The target is a Transposase IS200-like domain-containing protein from the DPANN group of archaea. Its binding site is mostly helical, with a few loop residues, and mixes acidic and basic side chains with nonpolar patches.

Target sequence: MVSMSFEEIKTDARYNWQHVYFVSKKRRRVFLKEKTRAACKAAFEDAAQRFGFEIRELGFGGDYTHVHIMLNVPSRFSMQQTIQIFKSHSASKIFELIPNFLKMYPDREFWSGWRYYGSVGPMTEQVVKEYIRRQDVSQKKLPEFT

Starting antibody Fv: VH: DVQLQESGPSLVKPSQTLSLTCSVTGDSVTSNMWSWIRKFPGNRLEYMGYVDKAGFTSYNPSLKSRISITRDTSKNQYYLDLNSVTTEDTATYYCANGSGNYWGQGTLVTVSA VL: DIVLTQSPATLSVTPGNSVSLSCRASQSLIGALHWYQQKSHESPRLLIKAVSTRASGIPSRFSGSGSGTDFTLSINSVETEDFGMYFCQQAYSNNITFGGGTKLEIK

Co-folded model of the target and the binder:
Amino acid sequence: MVSMSFEEIKTDARYNWQHVYFVSKKRRRVFLKEKTRAACKAAFEDAAQRFGFEIRELGFGGDYTHVHIMLNVPSRFSMQQTIQIFKSHSASKIFELIPNFLKMYPDREFWSGWRYYGSVGPMTEQVVKEYIRRQDVSQKKLPEFT
Amino acid sequence: DVQLQESGPSLVKPSQTLSLTCSVTGDSVTSNMWSWIRKFPGNRLEYMGYVDKAGFTSYNPSLKSRISITRDTSKNQYYLDLNSVTTEDTATYYCANGSGNYWGQGTLVTVSA
Amino acid sequence: DIVLTQSPATLSVTPGNSVSLSCRASQSLIGALHWYQQKSHESPRLLIKAVSTRASGIPSRFSGSGSGTDFTLSINSVETEDFGMYFCQQAYSNNITFGGGTKLEIK
Repeated sequence: MVSMSFEEIKTDARYNWQHVYFVSKKRRRVFLKEKTRAACKAAFEDAAQRFGFEIRELGFGGDYTHVHIMLNVPSRFSMQQTIQIFKSHSASKIFELIPNFLKMYPDREFWSGWRYYGSVGPMTEQVVKEYIRRQDVSQKKLPEFT
Repeated sequence: DVQLQESGPSLVKPSQTLSLTCSVTGDSVTSNMWSWIRKFPGNRLEYMGYVDKAGFTSYNPSLKSRISITRDTSKNQYYLDLNSVTTEDTATYYCANGSGNYWGQGTLVTVSA
Repeated sequence: DIVLTQSPATLSVTPGNSVSLSCRASQSLIGALHWYQQKSHESPRLLIKAVSTRASGIPSRFSGSGSGTDFTLSINSVETEDFGMYFCQQAYSNNITFGGGTKLEIK
């Protein structure tokens, strides 16, 4: 039996994985310190749990200005909503945990306004995971997106 | 299979500190977020706060001056301390993981002179 | 603070019938809305996370829906084991709050 209804295939919704970058406002090197990286990671994990996302991989860029995540996004969310959730929840938590960042960002804007994301299919998942891991130890600059 | 168990006094006098322990089995206390929730008479639930995997805490603002949540990795436990209790703190206290799919059985704490 | 208003406060139902429980938020939650069940003398049990995702082991007769400020828990063909308290919880803000609950009881 070769034919299946589209709805039977649709119930397998595990493949909505996104590779997302978050870049600090003015691309400041906010992730130089381990405490800041731990706070950001904890904030992203908290947001994922609160809103029902799943993070499979997370790494900080070698220039200390950005973080990458590989994120499962439920179909009820747009990518714009998803990115807004992660940015606003993590910024709020980072300022609470590390109040000194209010000196650097007095308007309470921790993240750049740019949105960086791309879909990850199951056949490319391992390649994206390895890229995130290598970025965490390298000095490469954030790629430009069009 | 994760299991949580609350322990501590069932009766505390006003102005004292309420101290509760949650014992965690089947998971490391550093591998999850852990929370305290209480249920007042009349079935009202209140989220008290949590400690995350990195050891950072977040507390209900109405309790922030009185609450402390800590953990002990060697005993695989986490704790609630609530200072300066009043009769309004009488409730059933629950420990739970952050996602809310594992809960202790709850312990009734009465604050009474 | 985000206030969650659950209605009705009590809902009487004959087993086999279907019900809907309402939770209204004082501001948009952007999907950070969870549902819990608590039966008498038991701990709360997570039913639905993030509006519509059933927690592990929850029967398919439970479903959640809604957006913005208005959310619904639906129980299709209520069984006798379903009677008890139902709470919504918002996790949008740092100050996590619960609704006042709906008691589901036998008619």

Binder residues are marked VH or VL, and numbering is sequential along each chain, not by an antibody scheme. All structures were predicted, and every binding outcome was computed from those models, not measured. Each candidate was made from the baseline, the best design up to that point.

## Candidate 1: VH Ser99Glu

VH Ser99Glu was expected to reduce affinity and was not kept. In CDR-H3, the serine had rested against target Gln49 and made a backbone hydrogen bond to it. With glutamate, the antibody could not be placed reliably on the target. A longer, charged side chain may have been hard to fit so close to the helix.

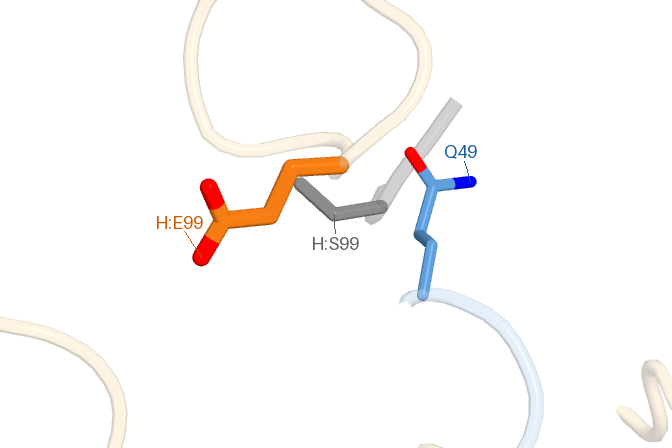
VH Ser99Glu beside target Gln49, with the old side chain in gray, the new one in orange and the target in blue. In every panel, a dashed line is a polar contact in that particular model; the text counts only contacts that most of the models share.

## Candidate 2: VL His34Glu

By the model, VL His34Glu made the antibody less likely to bind, so histidine stayed. This CDR-L1 residue had hydrogen-bonded to the backbone of target Arg50, whereas the variant gave no dependable complex. Histidine can donate a hydrogen bond to a backbone carbonyl and charged glutamate cannot, which is one possible explanation.

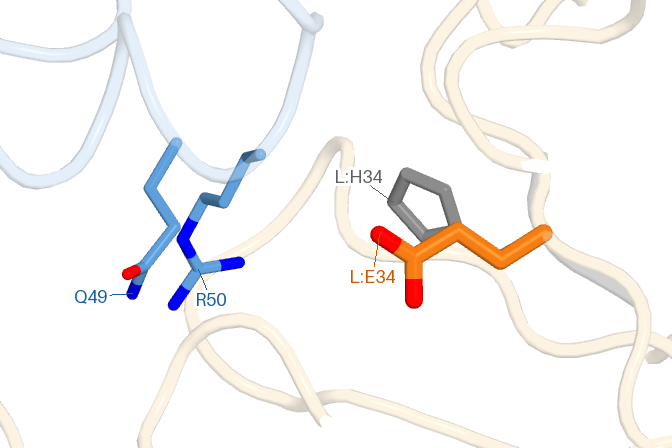
VL His34Glu with target Gln49 and Arg50, the variant laid onto the earlier design's pose.

## Candidate 3: VL Ala50Lys

Lower affinity was expected from VL Ala50Lys, and the edit was dropped. The CDR-L2 alanine had made a backbone hydrogen bond to target Arg76. The variant's binding position was uncertain, but lysine would plausibly have brought both bulk and positive charge toward that positive arginine.

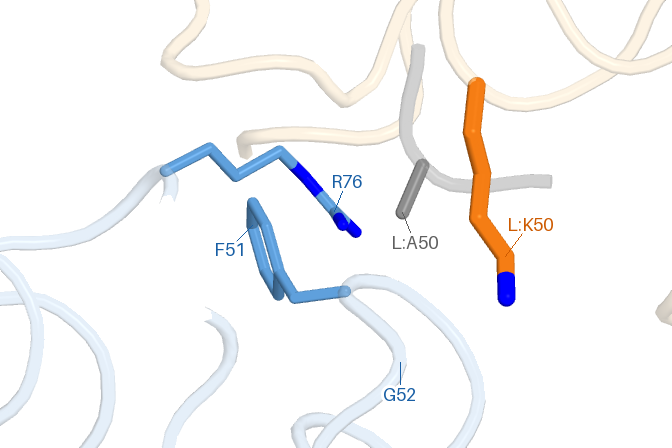
VL Ala50Lys with target Phe51, Gly52 and Arg76.

## Candidate 4: VH Phe56Met

The VH Phe56Met candidate was less likely to bind, by the model, and the baseline stood. The CDR-H2 phenylalanine had lain against target Ala38, Ala39, Ala42 and Leu97. No trustworthy arrangement emerged with methionine. Although also nonpolar, its flexible chain probably covered this alanine-rich surface less well than a broad, rigid ring.

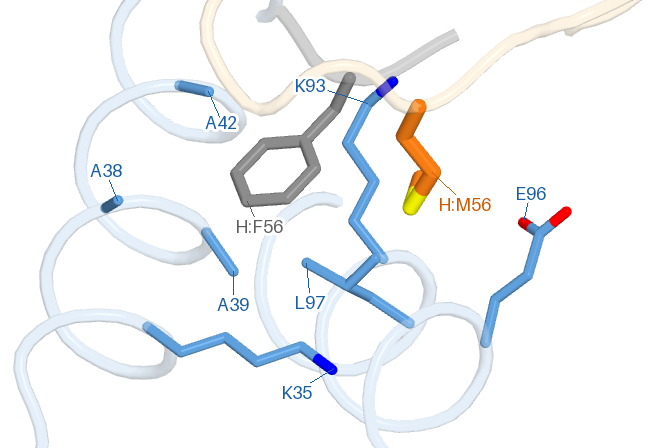
VH Phe56Met among target residues including Ala38, Ala39, Ala42 and Leu97.

## Candidate 5: VL His34Asp

VL His34Asp was expected to reduce affinity and was set aside. Histidine's hydrogen bond to the backbone of target Arg50 was again at stake, and the new complex was too uncertain to read. Two acids of different lengths had now fared worse here, suggesting a problem with their shared chemistry or the loss of the ring. A nearby arginine does not guarantee a salt bridge, especially when the existing contact is with its backbone.

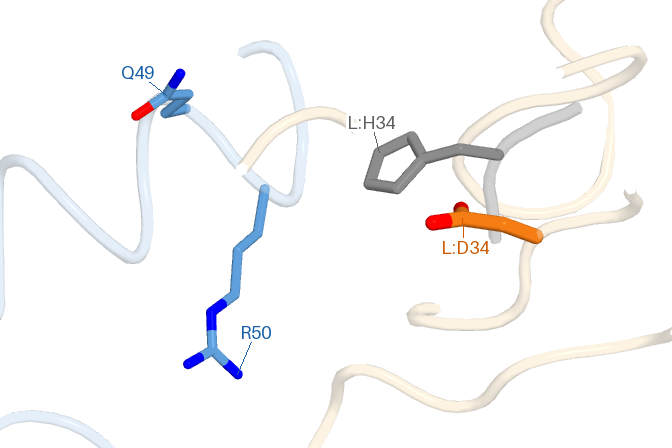
VL His34Asp beside target Gln49 and Arg50.

## Candidate 6: VH Asn32Thr

With VH Asn32Thr, the model judged binding less likely, and asparagine was retained. This CDR-H1 residue had only grazed target Gln49, yet the variant had no well-defined placement. So faint a contact did not explain the result, though branched threonine may have altered the loop's shape.

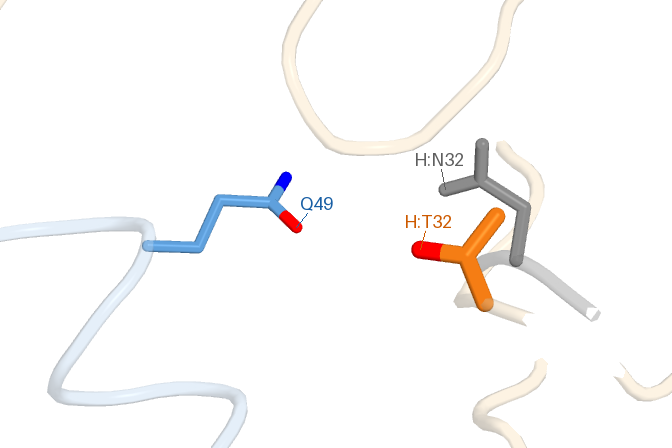
VH Asn32Thr near target Gln49.

## Candidate 7: VH Tyr50Lys

VH Tyr50Lys was expected to enhance affinity and became the baseline. In CDR-H2, tyrosine had hydrogen-bonded to target Asp46 and Lys93. Lysine instead formed a salt bridge with target Asp46, and this pairing of opposite charges was the likeliest source of the gain.

Other contacts shifted too. VH Met33 settled against target Glu45, and new backbone hydrogen bonds joined VH Gly98 to target Gln49 and VL Tyr92 to target Arg50. Meanwhile, VH Ser99 lost its packing against target Gln49, as did VL Ile96 against target Arg50.

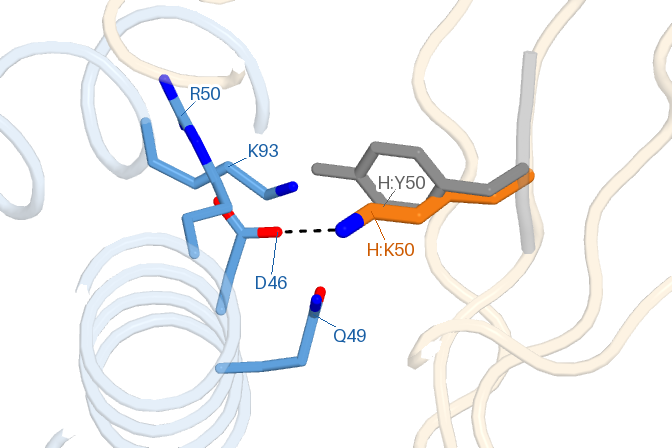
VH Tyr50Lys with target Asp46, Gln49, Arg50 and Lys93.

## Candidate 8: VH Ser58Tyr + VL His34Glu + VL Asn94Glu

The combination VH Ser58Tyr + VL His34Glu + VL Asn94Glu was far less likely to bind, by the model, and was discarded. In the baseline, VH Ser58 had lightly touched target Lys93 and Glu96, VL His34 had bonded to the backbone of target Arg50, and VL Asn94 in CDR-L3 had hydrogen-bonded to the same arginine. The variant yielded no reliable contacts for comparison. VL His34Glu had been unfavorable alone and may have contributed, but the large loss could not be divided among the edits.

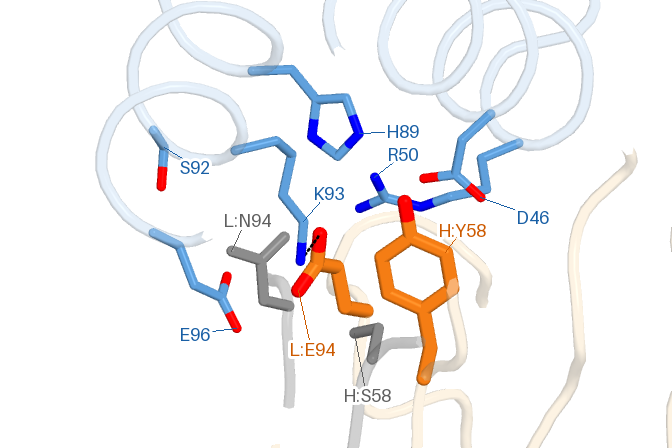
VL Asn94Glu and VH Ser58Tyr with target residues including Arg50, Ser92, Lys93 and Glu96.

## Candidate 9: VL Ile30Tyr

VL Ile30Tyr was expected to reduce affinity sharply, leaving the baseline unchanged. The CDR-L1 isoleucine had brushed a nonpolar patch formed by target Phe51, Phe77 and Ile85. With tyrosine, the model found no convincing way to seat the antibody. A large ring may have fitted poorly here, although the light original contacts did not account for the size of the drop.

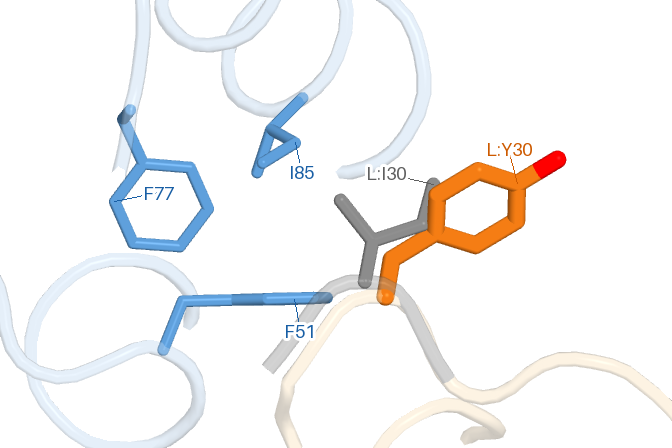
VL Ile30Tyr with target Phe51, Phe77 and Ile85.

## Candidate 10: VH Asp52Tyr + VH Gly98Arg + VL Tyr92Phe

Together, VH Asp52Tyr + VH Gly98Arg + VL Tyr92Phe made binding more likely, by the model, and all were carried forward. In CDR-H2, VH Asp52 had scarcely reached target Ala42, whereas tyrosine lay against target Ala42 and Asp46 and hydrogen-bonded to target Asp46 and Lys93. In CDR-H3, VH Arg98 packed against target Gln49 in place of glycine's backbone hydrogen bond. In CDR-L3, VL Phe92 preserved the backbone bond to target Arg50 and the packing against target Phe51, and added contact with target His89.

The unedited VH Ser58 also gained hydrogen bonds to target Lys93 and Glu96. Fuller coverage of the helices plausibly helped, but no single edit could be credited.

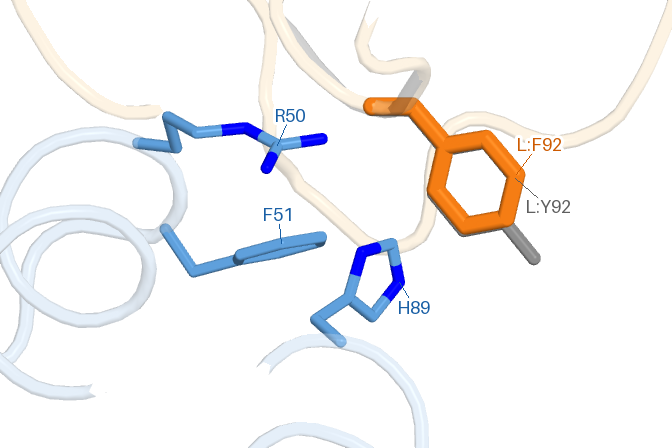
VL Tyr92Phe with target Arg50, Phe51 and His89.

## Candidate 11: VL Ile96Phe

VL Ile96Phe left the antibody about as likely to bind, by the model, and was not adopted. The CDR-L3 isoleucine no longer had a consistent target contact, while phenylalanine reached target Arg50 and rested against it. Aromatic rings often pair well with arginine, but this added contact brought no clear predicted benefit.

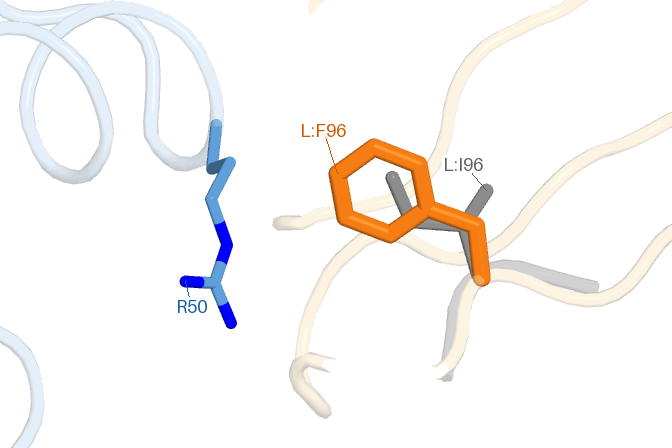
VL Ile96Phe beside target Arg50.

## Candidate 12: VL Leu29Asp

Affinity was expected to fall with VL Leu29Asp, so leucine remained. It had made only glancing contact with target Phe51, and aspartate made no lasting contact at all. Elsewhere, VH Ser58 lost its hydrogen bond to target Lys93. A nonpolar residue at this point in CDR-L1 often anchors the loop, so a charge may have disturbed the interface indirectly.

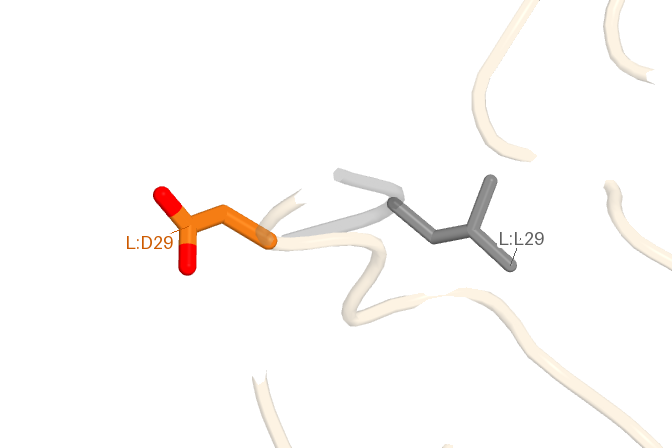
VL Leu29Asp, with the old binder laid onto the new pose and no target residue close enough to be drawn.

## Candidate 13: VH Met33Asp

VH Met33Asp was expected to enhance affinity and joined the baseline. The CDR-H1 methionine had by then only skimmed target Glu45, Asp46 and Gln49. Aspartate sat close to target Asp46, a normally unfavorable pairing of like charges, and VH Tyr52 lost its hydrogen bond to that residue. However, a close approach between two positive residues, VH Lys50 and target Lys93, also disappeared. Relief of that repulsion may have helped, but the contacts did not clearly explain the gain.

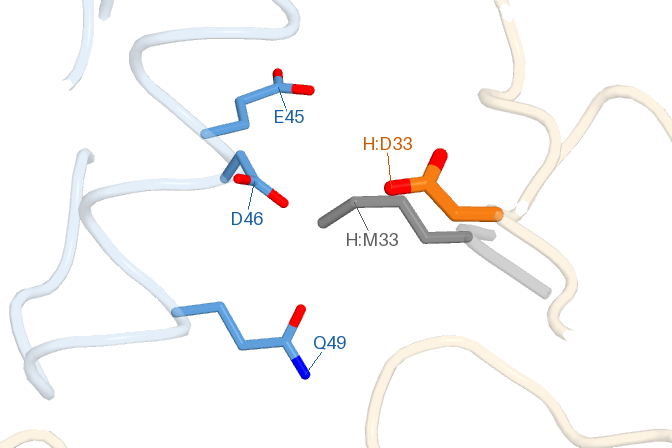
VH Met33Asp with target Glu45, Asp46 and Gln49.

## Candidate 14: VH Tyr52Thr + VH Ser99Asn + VL Ile30Phe

By the model, VH Tyr52Thr + VH Ser99Asn + VL Ile30Phe was much less likely to bind, and none of the edits was kept. VH Tyr52 had covered target Ala42 and Asp46 and hydrogen-bonded to target Lys93, while the shorter threonine held no stable contact. VH Asn99 merely grazed target Gln49, as serine had. VL Phe30 gave up isoleucine's packing against target Ile85 for marginal contact with target Phe51 and Phe77.

The like-charge approach between VH Asp33 and target Asp46 vanished without rescuing the design. Lost packing was a reasonable explanation for the decline, though the edits were not tested separately.

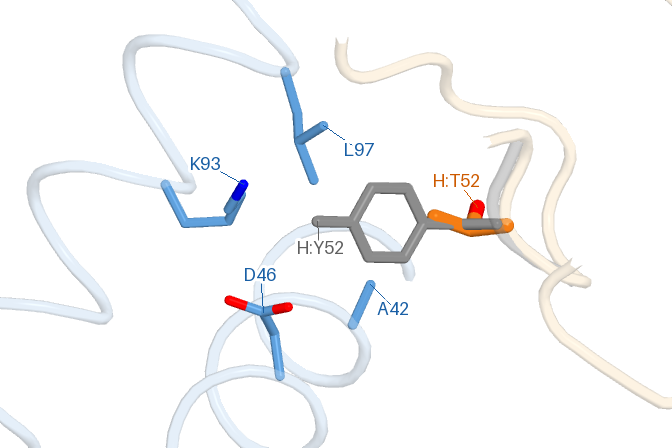
VH Tyr52Thr with target Ala42, Asp46, Lys93 and Leu97.

## The resulting design

Candidate 13 was the best overall and, by the model, far more likely to bind than the start. It carried VH Met33Asp + VH Tyr50Lys + VH Asp52Tyr + VH Gly98Arg + VL Tyr92Phe, and its interface was predicted with confidence.

Final sequence: VH: DVQLQESGPSLVKPSQTLSLTCSVTGDSVTSNDWSWIRKFPGNRLEYMGKVYKAGFTSYNPSLKSRISITRDTSKNQYYLDLNSVTTEDTATYYCANRSGNYWGQGTLVTVSA VL: DIVLTQSPATLSVTPGNSVSLSCRASQSLIGALHWYQQKSHESPRLLIKAVSTRASGIPSRFSGSGSGTDFTLSINSVETEDFGMYFCQQAFSNNITFGGGTKLEIK

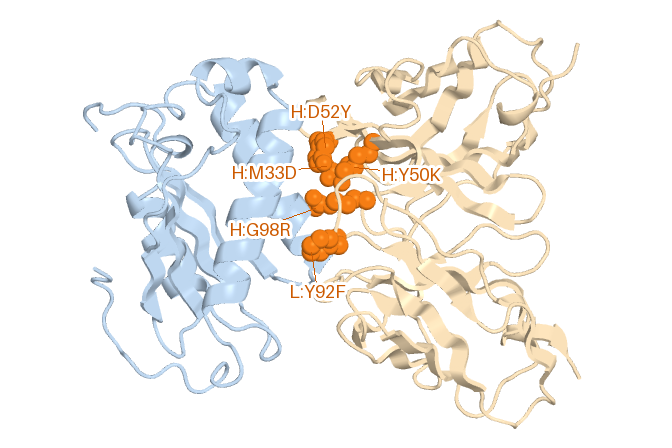
The whole final complex, with the target in pale blue, the binder in pale orange and side chains that differ from the start as orange spheres.

## What the predictions favored

On VH, the predictions favored positive charges facing the target's acids and aromatic rings across its helical surface. VH Lys50 formed a salt bridge with target Asp46, as did the unedited VH Lys53 with target Glu45. VH Tyr52 covered target Ala42 and Asp46 and bonded to target Lys93, while VH Phe56 lay against target Lys35, Ala38, Ala39 and Leu97. The small, polar VH Ser58 bonded to target Lys93 and Glu96, and the long VH Arg98 rested on target Gln49. VH Asp33 was preferred to methionine, for unclear reasons.

On VL, the favored interface centered on target Arg50, which received hydrogen bonds from VL His34 and from VL Ala91 through Asn94, many involving backbone atoms. Nonpolar contacts surrounded it, with VL Ile30 on target Ile85, VL Ala32 on target Phe51, and VL Phe92 on target Phe51 and His89.

The predictions argued against acids in place of VL Leu29, VL His34 or VH Ser99, and against VL Ala50Lys, VH Asn32Thr and VH Phe56Met. Aromatic replacements for VL Ile30 and a shorter residue in place of VH Tyr52 also looked unfavorable, although of these only VL Ile30Tyr was tested alone.